# Antibody Fv swaps against an ANTAR domain-containing protein

The target was an ANTAR domain-containing protein from Intrasporangiaceae: MEPHVVAGTSPRDGVDTVFGAADDTDDHLTPVETYLLEALERLDAAESRALQLEAALAHSRDIGAAIGILMALRRLTREEAFDDLRRASMARNVKLHLLALEVVETGSISRG

The starting Fv, numbered sequentially along each chain: VH: QVQLLESGAVLARPGTSVKISCKASGFTSPTGGMHWVKQRPGQGLEWIGGNVNVNGQIMYDPKFQGRVTITADTSTSTVFMELSSLRSEDTAVYYCARLTILGSAYWGQGTLVTVSS VL: DIQMTQSPSSLSASVGDRVTITCKASQDISYYLSWYQQKPEKAPKSLIYYTDKLADGVPSRFSGSGSGTDYTLTISSLQPEDFATYYCLQNFATPWTFGGGTKVEIK

Backbone model:
């Protein structure tokens, strides 16, 4: 590792002794500080994974609900309803889970 | 008591622009997009463009070739259509419609735009 | 673009007649077909959505059917208030496209 007194550690006016230079290689995190930083990183990673799984679950549930609605409205098999939803998604250039959400919103509510 | 209320009739000269509005009220949750539909005198209905998904993506019929801009102000539940470089064939009634994914619709009362020199 | 061919363009019928209007799509639209009624100088009104679902407040004499490319609006017993122009709409693929309309006149 380079033993450097980076710009901020040089004596500002040259009158002071070289206090800062002696400490440039001894800056370490304490064991407690290291533990806390690693714990925060693990927590952040776990939260990110949880959010990704929650999103995937929500998408899957919306798609399943939309399939059920189309099956009921059209007397389709599960596979036929999924294929219908997929083809509509492609024809509209809309992600499947977003189209599914809209089917759920319109198909489950008696609104004019 | 859902309602779509459009702005008033417009008289415009060729080559200018017009911006019309559509205010939605009484809708508890958006379930479909907001769309604009053109009807020339004595003619049929023609889709101009609208919001085709929940994320607010606006799509246009290519026939309008960048002359139309659709925008929204969600704080006032108002959608706008601006049509530029007006021509005589743009004389029409312009309807806003809230069209659900399955095809049911609420319609505004229509805005007459008259383009004359 | 999906073309919608609506027929007939006009018809005359008597009160009580069964009226049938058709729309043919240039490709499969998977039931994403709606019907609207428009009276002179009025905004369109939703009649049927998703092929055969009756819009709120619409009389049961109106019905829809079809699949694939071929769709039909039926008025089982024509009433005087049914004098209007009828349009189909596909909302399967952008751009959304309307049929040319059918003007229903009462003899």
């Amino acid at each position: 590792m380079e033993p450097h007194v980076v710009a901020g550690t040089s004596p500002r006016d040259g009158v002071d002794t070289v206090f800062g230079a002696a400490d440039d290689t001894d800056d370490h995190l304490t064991p407690v500080e290291t533990y806390l930083l690693e714990a925060l990183e693990r927590l952040d990673a776990a939260e990110s994974r949880a959010l990704q799984l929650e999103a995937a679950l929500a998408h899957s549930r919306d798609i399943g609900a939309a399939i059920g609605i189309l099956m009921a409205l059209r007397r389709l098999t599960r596979e036929e309803a999924f294929d219908d939803l997929r083809r509509a998604s492609m024809a509209r250039n809309v992600k499947l889970h977003l189209l599914a959400l809209e089917v759920v919103e319109t198909g489950s509510i008696s609104r004019g | 008591q859902v309602q779509l209320l459009e702005s008033g009739a417009v008289l415009a000269r060729p080559g200018t622009s017009v911006k019309i509005s559509c205010k939605a009220s009484g809708f508890t949750s958006p379930t479909g997009g907001m769309h604009w539909v053109k009807q020339r005198p004595g003619q049929g209905l023609e889709w101009i463009g609208g919001n085709v998904n929940v994320n607010g993506q606006i799509m246009y019929d290519p026939k309008f070739q960048g002359r139309v801009t659709i925008t929204a102000d969600t704080s006032t539940s108002t959608v706008f259509m601006e049509l530029s470089s007006l021509r005589s064939e743009d004389t029409a009634v312009y309807y806003c419609a809230r069209l659900t994914i399955l095809g049911s619709a609420y319609w505004g009362q229509g805005t007459l735009v008259t383009v004359s020199s | 673009d999906i073309q919608m061919t609506q027929s007939p363009s006009s018809l005359s019928a008597s009160v009580g007649d069964r009226v049938t209007i058709t729309c043919k799509a240039s490709q499969d639209i998977s039931y994403y077909l709606s019907w609207y009624q428009q009276k002179p100088e009025k905004a369109p009104k939703s009649l049927i959505y998703y092929t055969d679902k009756l819009a709120d407040g619409v009389p049961s004499r109106f019905s829809g059917s079809g699949s694939g490319t071929d769709y039909t609006l039926t008025i089982s017993s024509l009433q005087p208030e049914d004098f209007a122009t009828y349009y189909c709409l596909q909302n399967f693929a952008t751009p959304w496209t309307f049929g040319g309309g059918t003007k229903v006149e009462i003899k």

All structures and outcomes here were computed, and none was tested experimentally.

## Heavy S104→L and light A93→Q

Heavy S104 had no steady target contact, while light A93 lay against target A91. Against the starting design, the first incumbent, predicted binding was much weaker. No reliable pose emerged, and neither swap could be singled out.

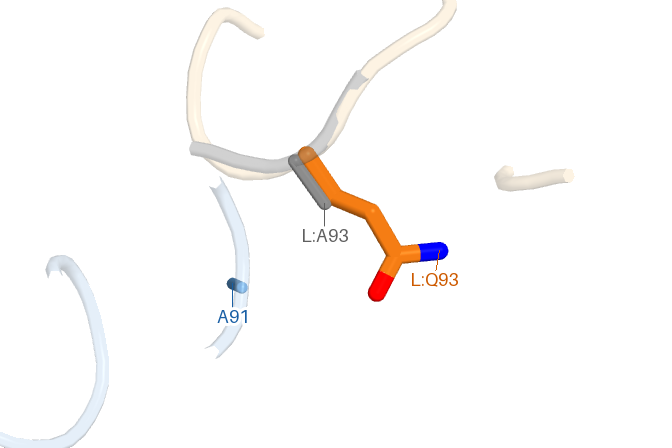
Light A93→Q overlaid on the earlier pose near target A91, with the old side chain gray, the new one orange and the target blue. In every panel, a dashed line is a polar contact in that particular model; the text counts only contacts that most of the models share.

## Heavy Y106→D and light F92→I

Heavy Y106 made no lasting target contact. Light F92 covered target R87, A88 and A91, and its backbone hydrogen-bonded to target R92. In silico, the pair lowered affinity sharply. The placement became uncertain, perhaps because isoleucine could not replace a broad ring, though the heavy swap may also have mattered.

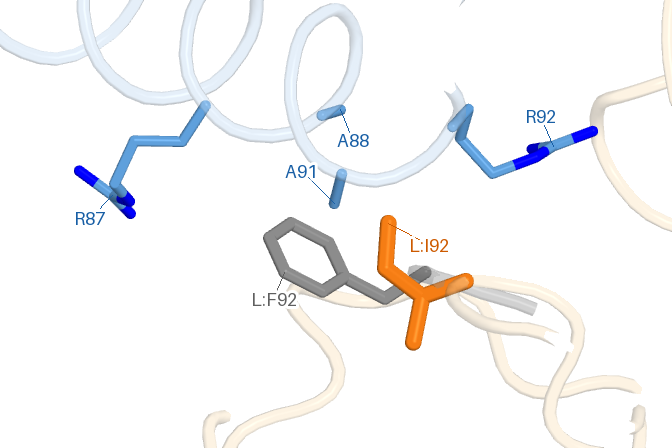
Light F92→I with target R87, A88, A91 and R92.

## Light N91→D

Light N91, in CDR-L3, made a backbone hydrogen bond to target R92. The model indicated improved binding, and this mutant became the incumbent. Aspartate kept that bond and added a salt bridge to the arginine, the likely source of the gain. Heavy-chain contacts also shifted, with heavy L102 reaching target L73 and T106.

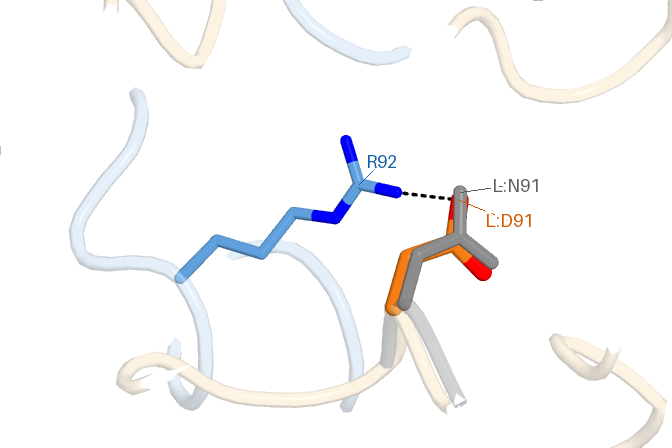
Light N91→D with target R92.

## Light Y50→R and D91→P

Light Y50 rested on target L73 and R74, and light D91 paired with target R92. Predicted affinity fell steeply relative to the incumbent. No dependable pose remained. Proline removed the pairing charge, and arginine brought a like charge near target R74; either could have been responsible.

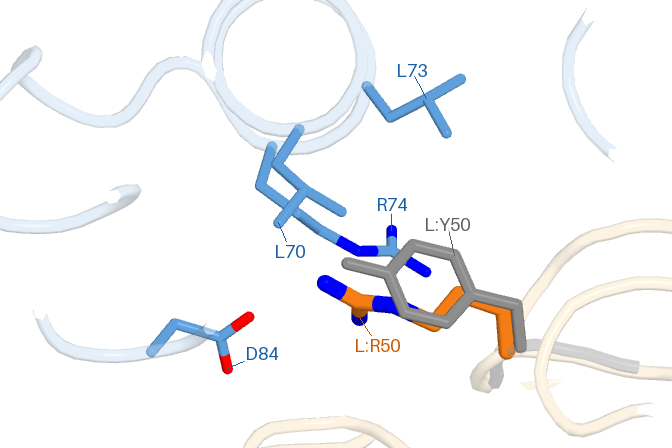
Light Y50→R overlaid on the earlier pose, with target L70, L73, R74 and D84.

## Heavy T100→V and light T51→A

Heavy T100 leaned on target T106, while light T51 only grazed target R74. Compared with the incumbent, modelled binding was stronger, and both swaps were kept. The contacts were unchanged and did not explain the gain.

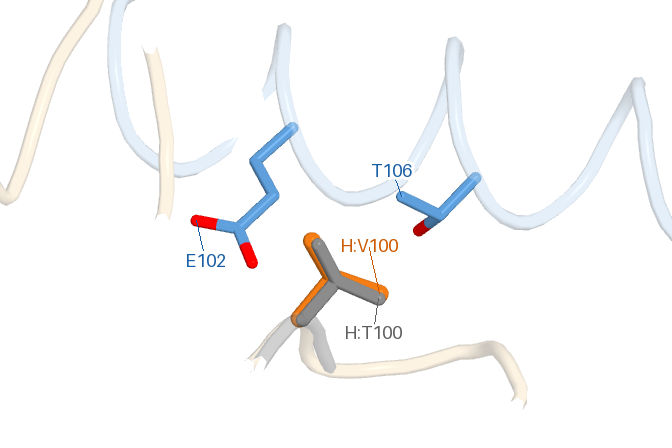
Heavy T100→V with target E102 and T106.

## Light Y32→R and Y50→F

Light Y32 sat against target A88, and light Y50 against target L73 and R74. By computation, these swaps greatly reduced affinity. The model found no convincing pose. Arginine near target R92 seemed a likelier cause than the lost hydroxyl at light 50, but the swaps were not separated.

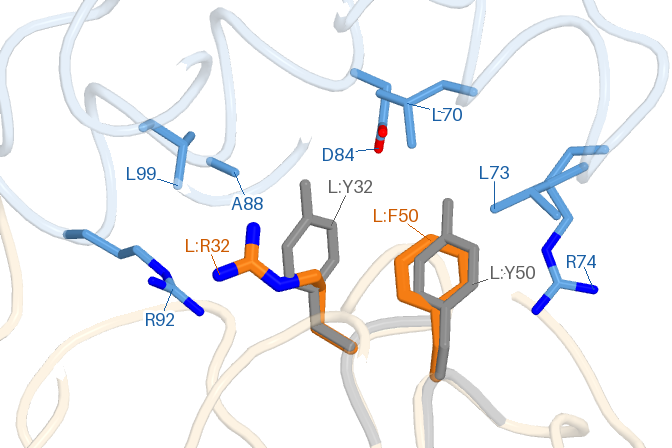
Light Y32→R and Y50→F overlaid on the earlier pose, with target L73, R74, A88 and R92.

## Light Y32→E

This swap alone replaced the CDR-L1 ring lying on target A88. The model reported severely impaired binding. No pose was trustworthy. Despite the nearby target R92, the site apparently needed a ring's nonpolar surface more than another acid.

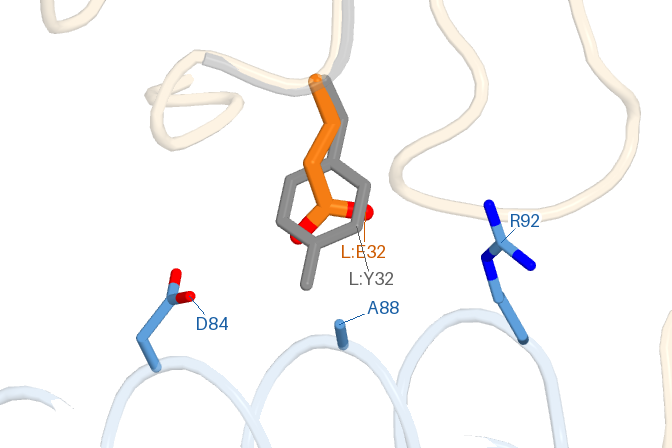
Light Y32→E overlaid on the earlier pose, with target D84, A88 and R92.

## Light Y32→G and D91→R

Light Y32 covered target A88, and light D91 formed the salt bridge to target R92. Expected affinity dropped far below the incumbent's. The pose was unresolved. Glycine probably left a gap, while arginine would turn attraction to target R92 into repulsion.

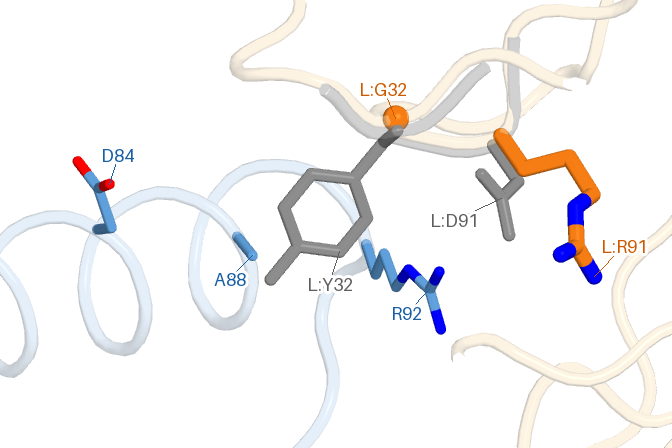
Light D91→R and Y32→G with target D84, A88 and R92.

## Light Y31→W and Y32→S

Light Y31 touched target R74, and light Y32 touched target A88. Beside the incumbent, the mutant was predicted to be much weaker. Tryptophan reached target R74 and L76, but serine held no steady contact, and light S30 lost its hydrogen bond to target D84. The missing ring at light 32 was the likelier cause.

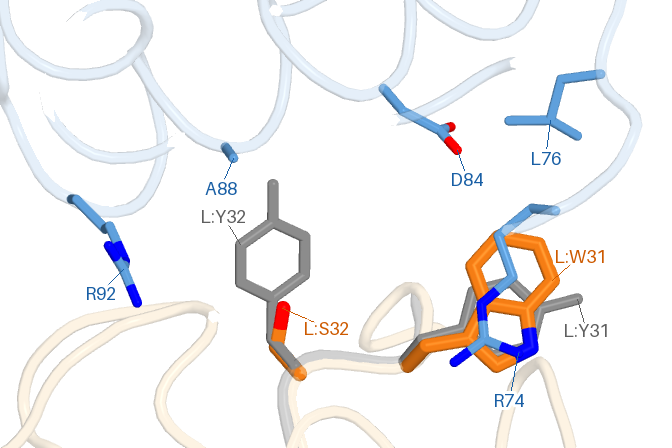
Light Y31→W and Y32→S with target R74, L76, D84, A88 and R92.

## Light Y31→G

The ring of light Y31 lay along target R74. In silico, removing it lowered affinity. Glycine scarcely reached the arginine, light D52 lost its salt bridge there, and heavy I101 left target L99. A large side chain probably helped by covering target R74.

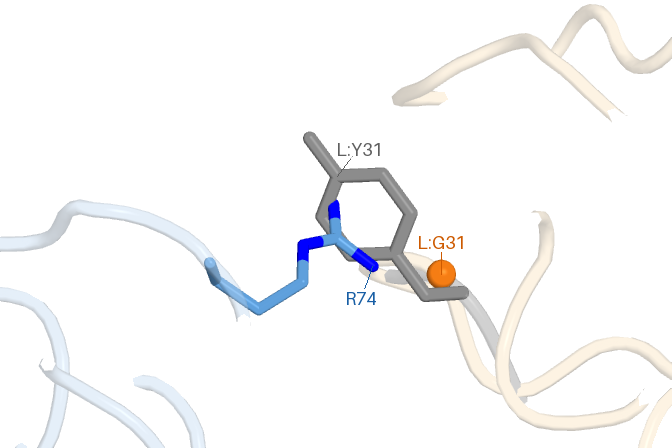
Light Y31→G with target R74.

## Heavy G103→D and light Y32→F

Heavy G103 had no persistent target contact, while light Y32 met target A88. The calculation showed improved binding, and the pair entered the incumbent. Phenylalanine stayed on target A88, and aspartate just brushed target T106. New hydrogen bonds linked heavy N53, heavy V54 and light D28 to target L98, E102 and R87, respectively. The hydroxyl at light 32 appeared dispensable, but neither swap could claim the gain alone.

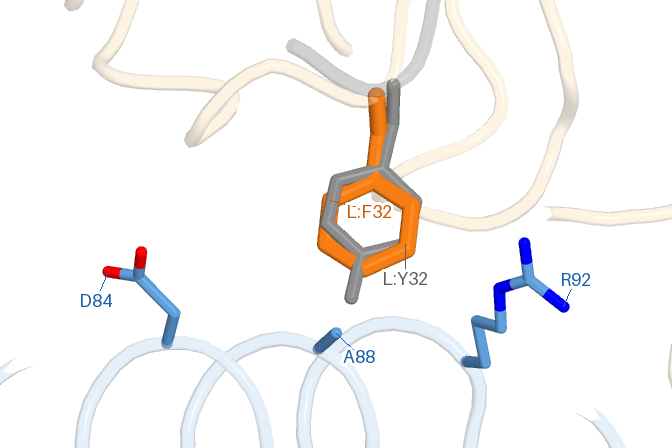
Light Y32→F with target D84, A88 and R92.

## Light Y50→W and F92→S

Light Y50 spanned target L70, L73 and R74, and light F92 spanned target R87, A88 and A91. Computed affinity decreased greatly from the incumbent's. Tryptophan lost target L73, serine only skimmed its neighbors, and light D28 and S30 lost hydrogen bonds. Poorer packing at either site could account for this.

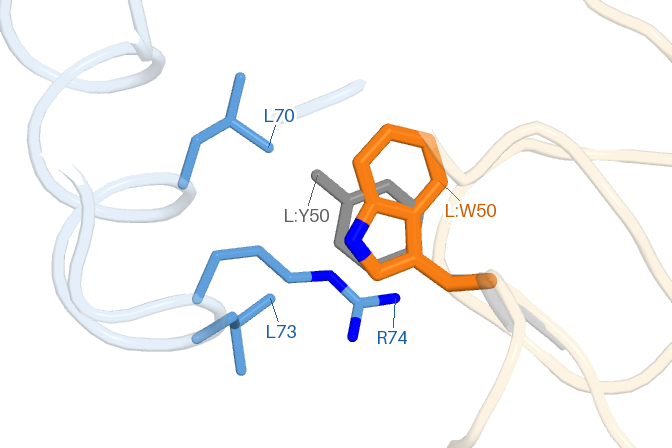
Light Y50→W with target L70, L73 and R74.

## Light D28→W and Y31→W

Light D28 formed a salt bridge with target R87, and light Y31 rested on target R74. Predicted binding was roughly equivalent to that of the incumbent, which was retained. Light W28 lay against target D84 and R87, and light W31 against target R74 and L76. Added packing may have offset the lost polar contacts.

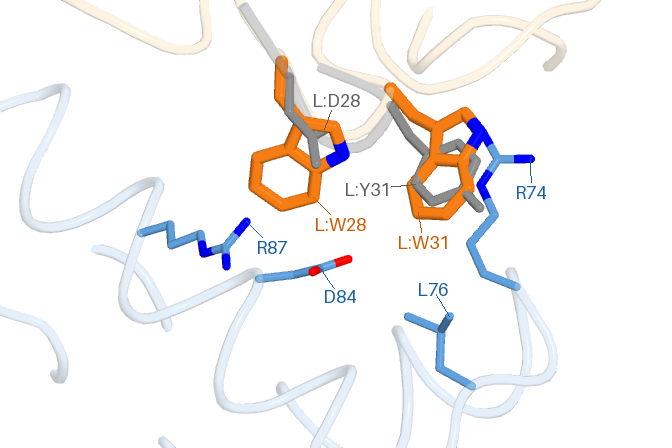
Light Y31→W and D28→W with target R74, L76, D84 and R87.

## Heavy D103→I and light T94→F

Heavy D103 lightly touched target T106, while light T94 shared a backbone hydrogen bond with target A91. According to the model, these swaps reduced affinity. Isoleucine met target T106 and S110, and phenylalanine met target R92, but heavy V52 and N53 lost hydrogen bonds to target R92 and L98. The extra bulk may have displaced CDR-H2.

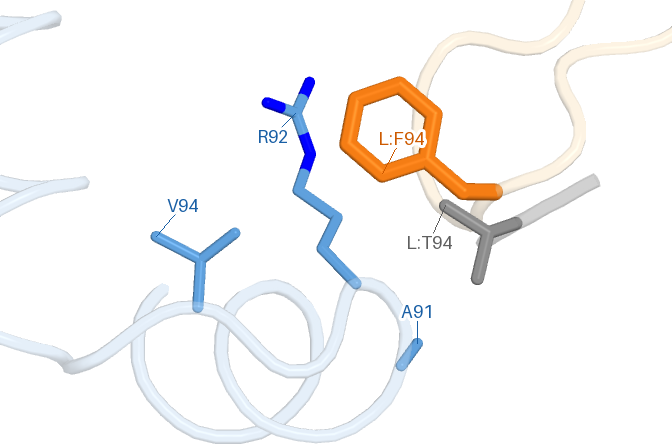
Light T94→F with target A91, R92 and V94.

## Light D52→V

Light D52 formed a salt bridge with target R74. Modelled binding was essentially unaltered, and the incumbent stood. Valine nestled against the arginine, while light Y50 lost its backbone hydrogen bond there. Nonpolar contact apparently served about as well as charge.

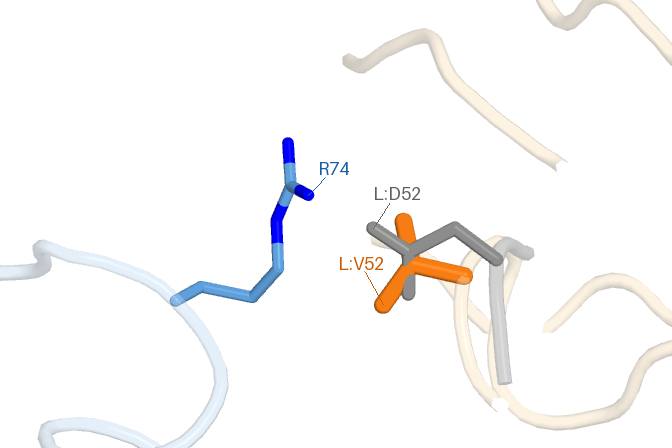
Light D52→V with target R74.

## Heavy N53→Y and V54→Y

Heavy N53 contacted target V94 and L98, and heavy V54 contacted target E102, each also making a hydrogen bond. Predicted affinity stayed near the incumbent's, and the swaps were not kept. Heavy Y53 reached target E102, E105 and T106, and heavy Y54 reached target L98 and L101. New packing seemingly balanced the lost bonds.

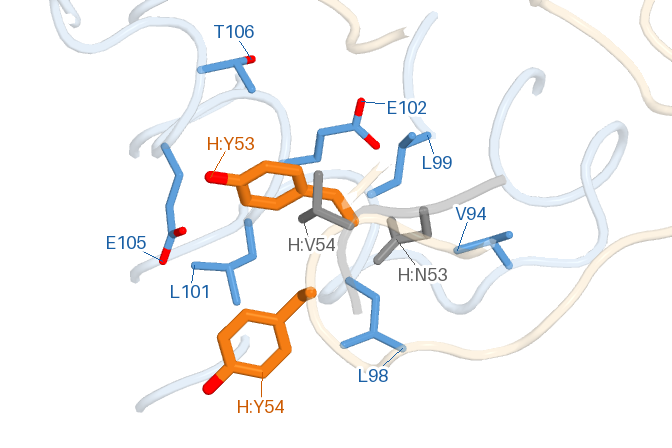
Heavy N53→Y and V54→Y with target V94, L98, L101, E102, E105 and T106.

## The resulting design

The best design carried heavy T100→V and G103→D with light Y32→F, T51→A and N91→D. It was predicted to bind far better than the start, with moderate confidence in the interface.

Its sequence: VH: QVQLLESGAVLARPGTSVKISCKASGFTSPTGGMHWVKQRPGQGLEWIGGNVNVNGQIMYDPKFQGRVTITADTSTSTVFMELSSLRSEDTAVYYCARLVILDSAYWGQGTLVTVSS VL: DIQMTQSPSSLSASVGDRVTITCKASQDISYFLSWYQQKPEKAPKSLIYYADKLADGVPSRFSGSGSGTDYTLTISSLQPEDFATYYCLQDFATPWTFGGGTKVEIK

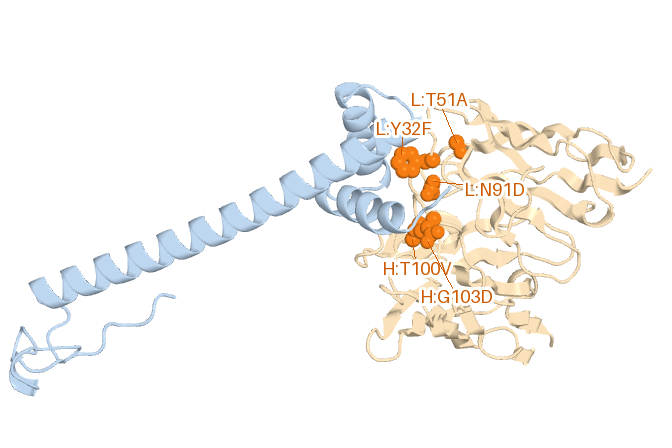
The final complex, with the target pale blue, the binder pale orange and the changed side chains as orange spheres.

## What the target wanted

The predictions favored an aspartate at light 91 facing target R92, the only gain traced to a single swap. They also favored phenylalanine or tyrosine at light 32 over target A88, and a large aromatic at light 31 beside target R74. Light Y50 and F92 seemed worth keeping on their helical patches, although each was changed only alongside another swap.

In the modelled complex, nonpolar heavy V100, I101 and L102 covered the target helix spanning L99 to T106, while CDR-H2 supplied hydrogen bonds nearby. Light 28 and 52 and heavy 53 and 54 tolerated exchanging polar contacts for packing, without clear benefit.

The predictions disfavored small or charged residues at light 32 and glycine at light 31. On the evidence of paired swaps only, they also disfavored arginine or proline at light 91 and added bulk at heavy 103 together with light 94.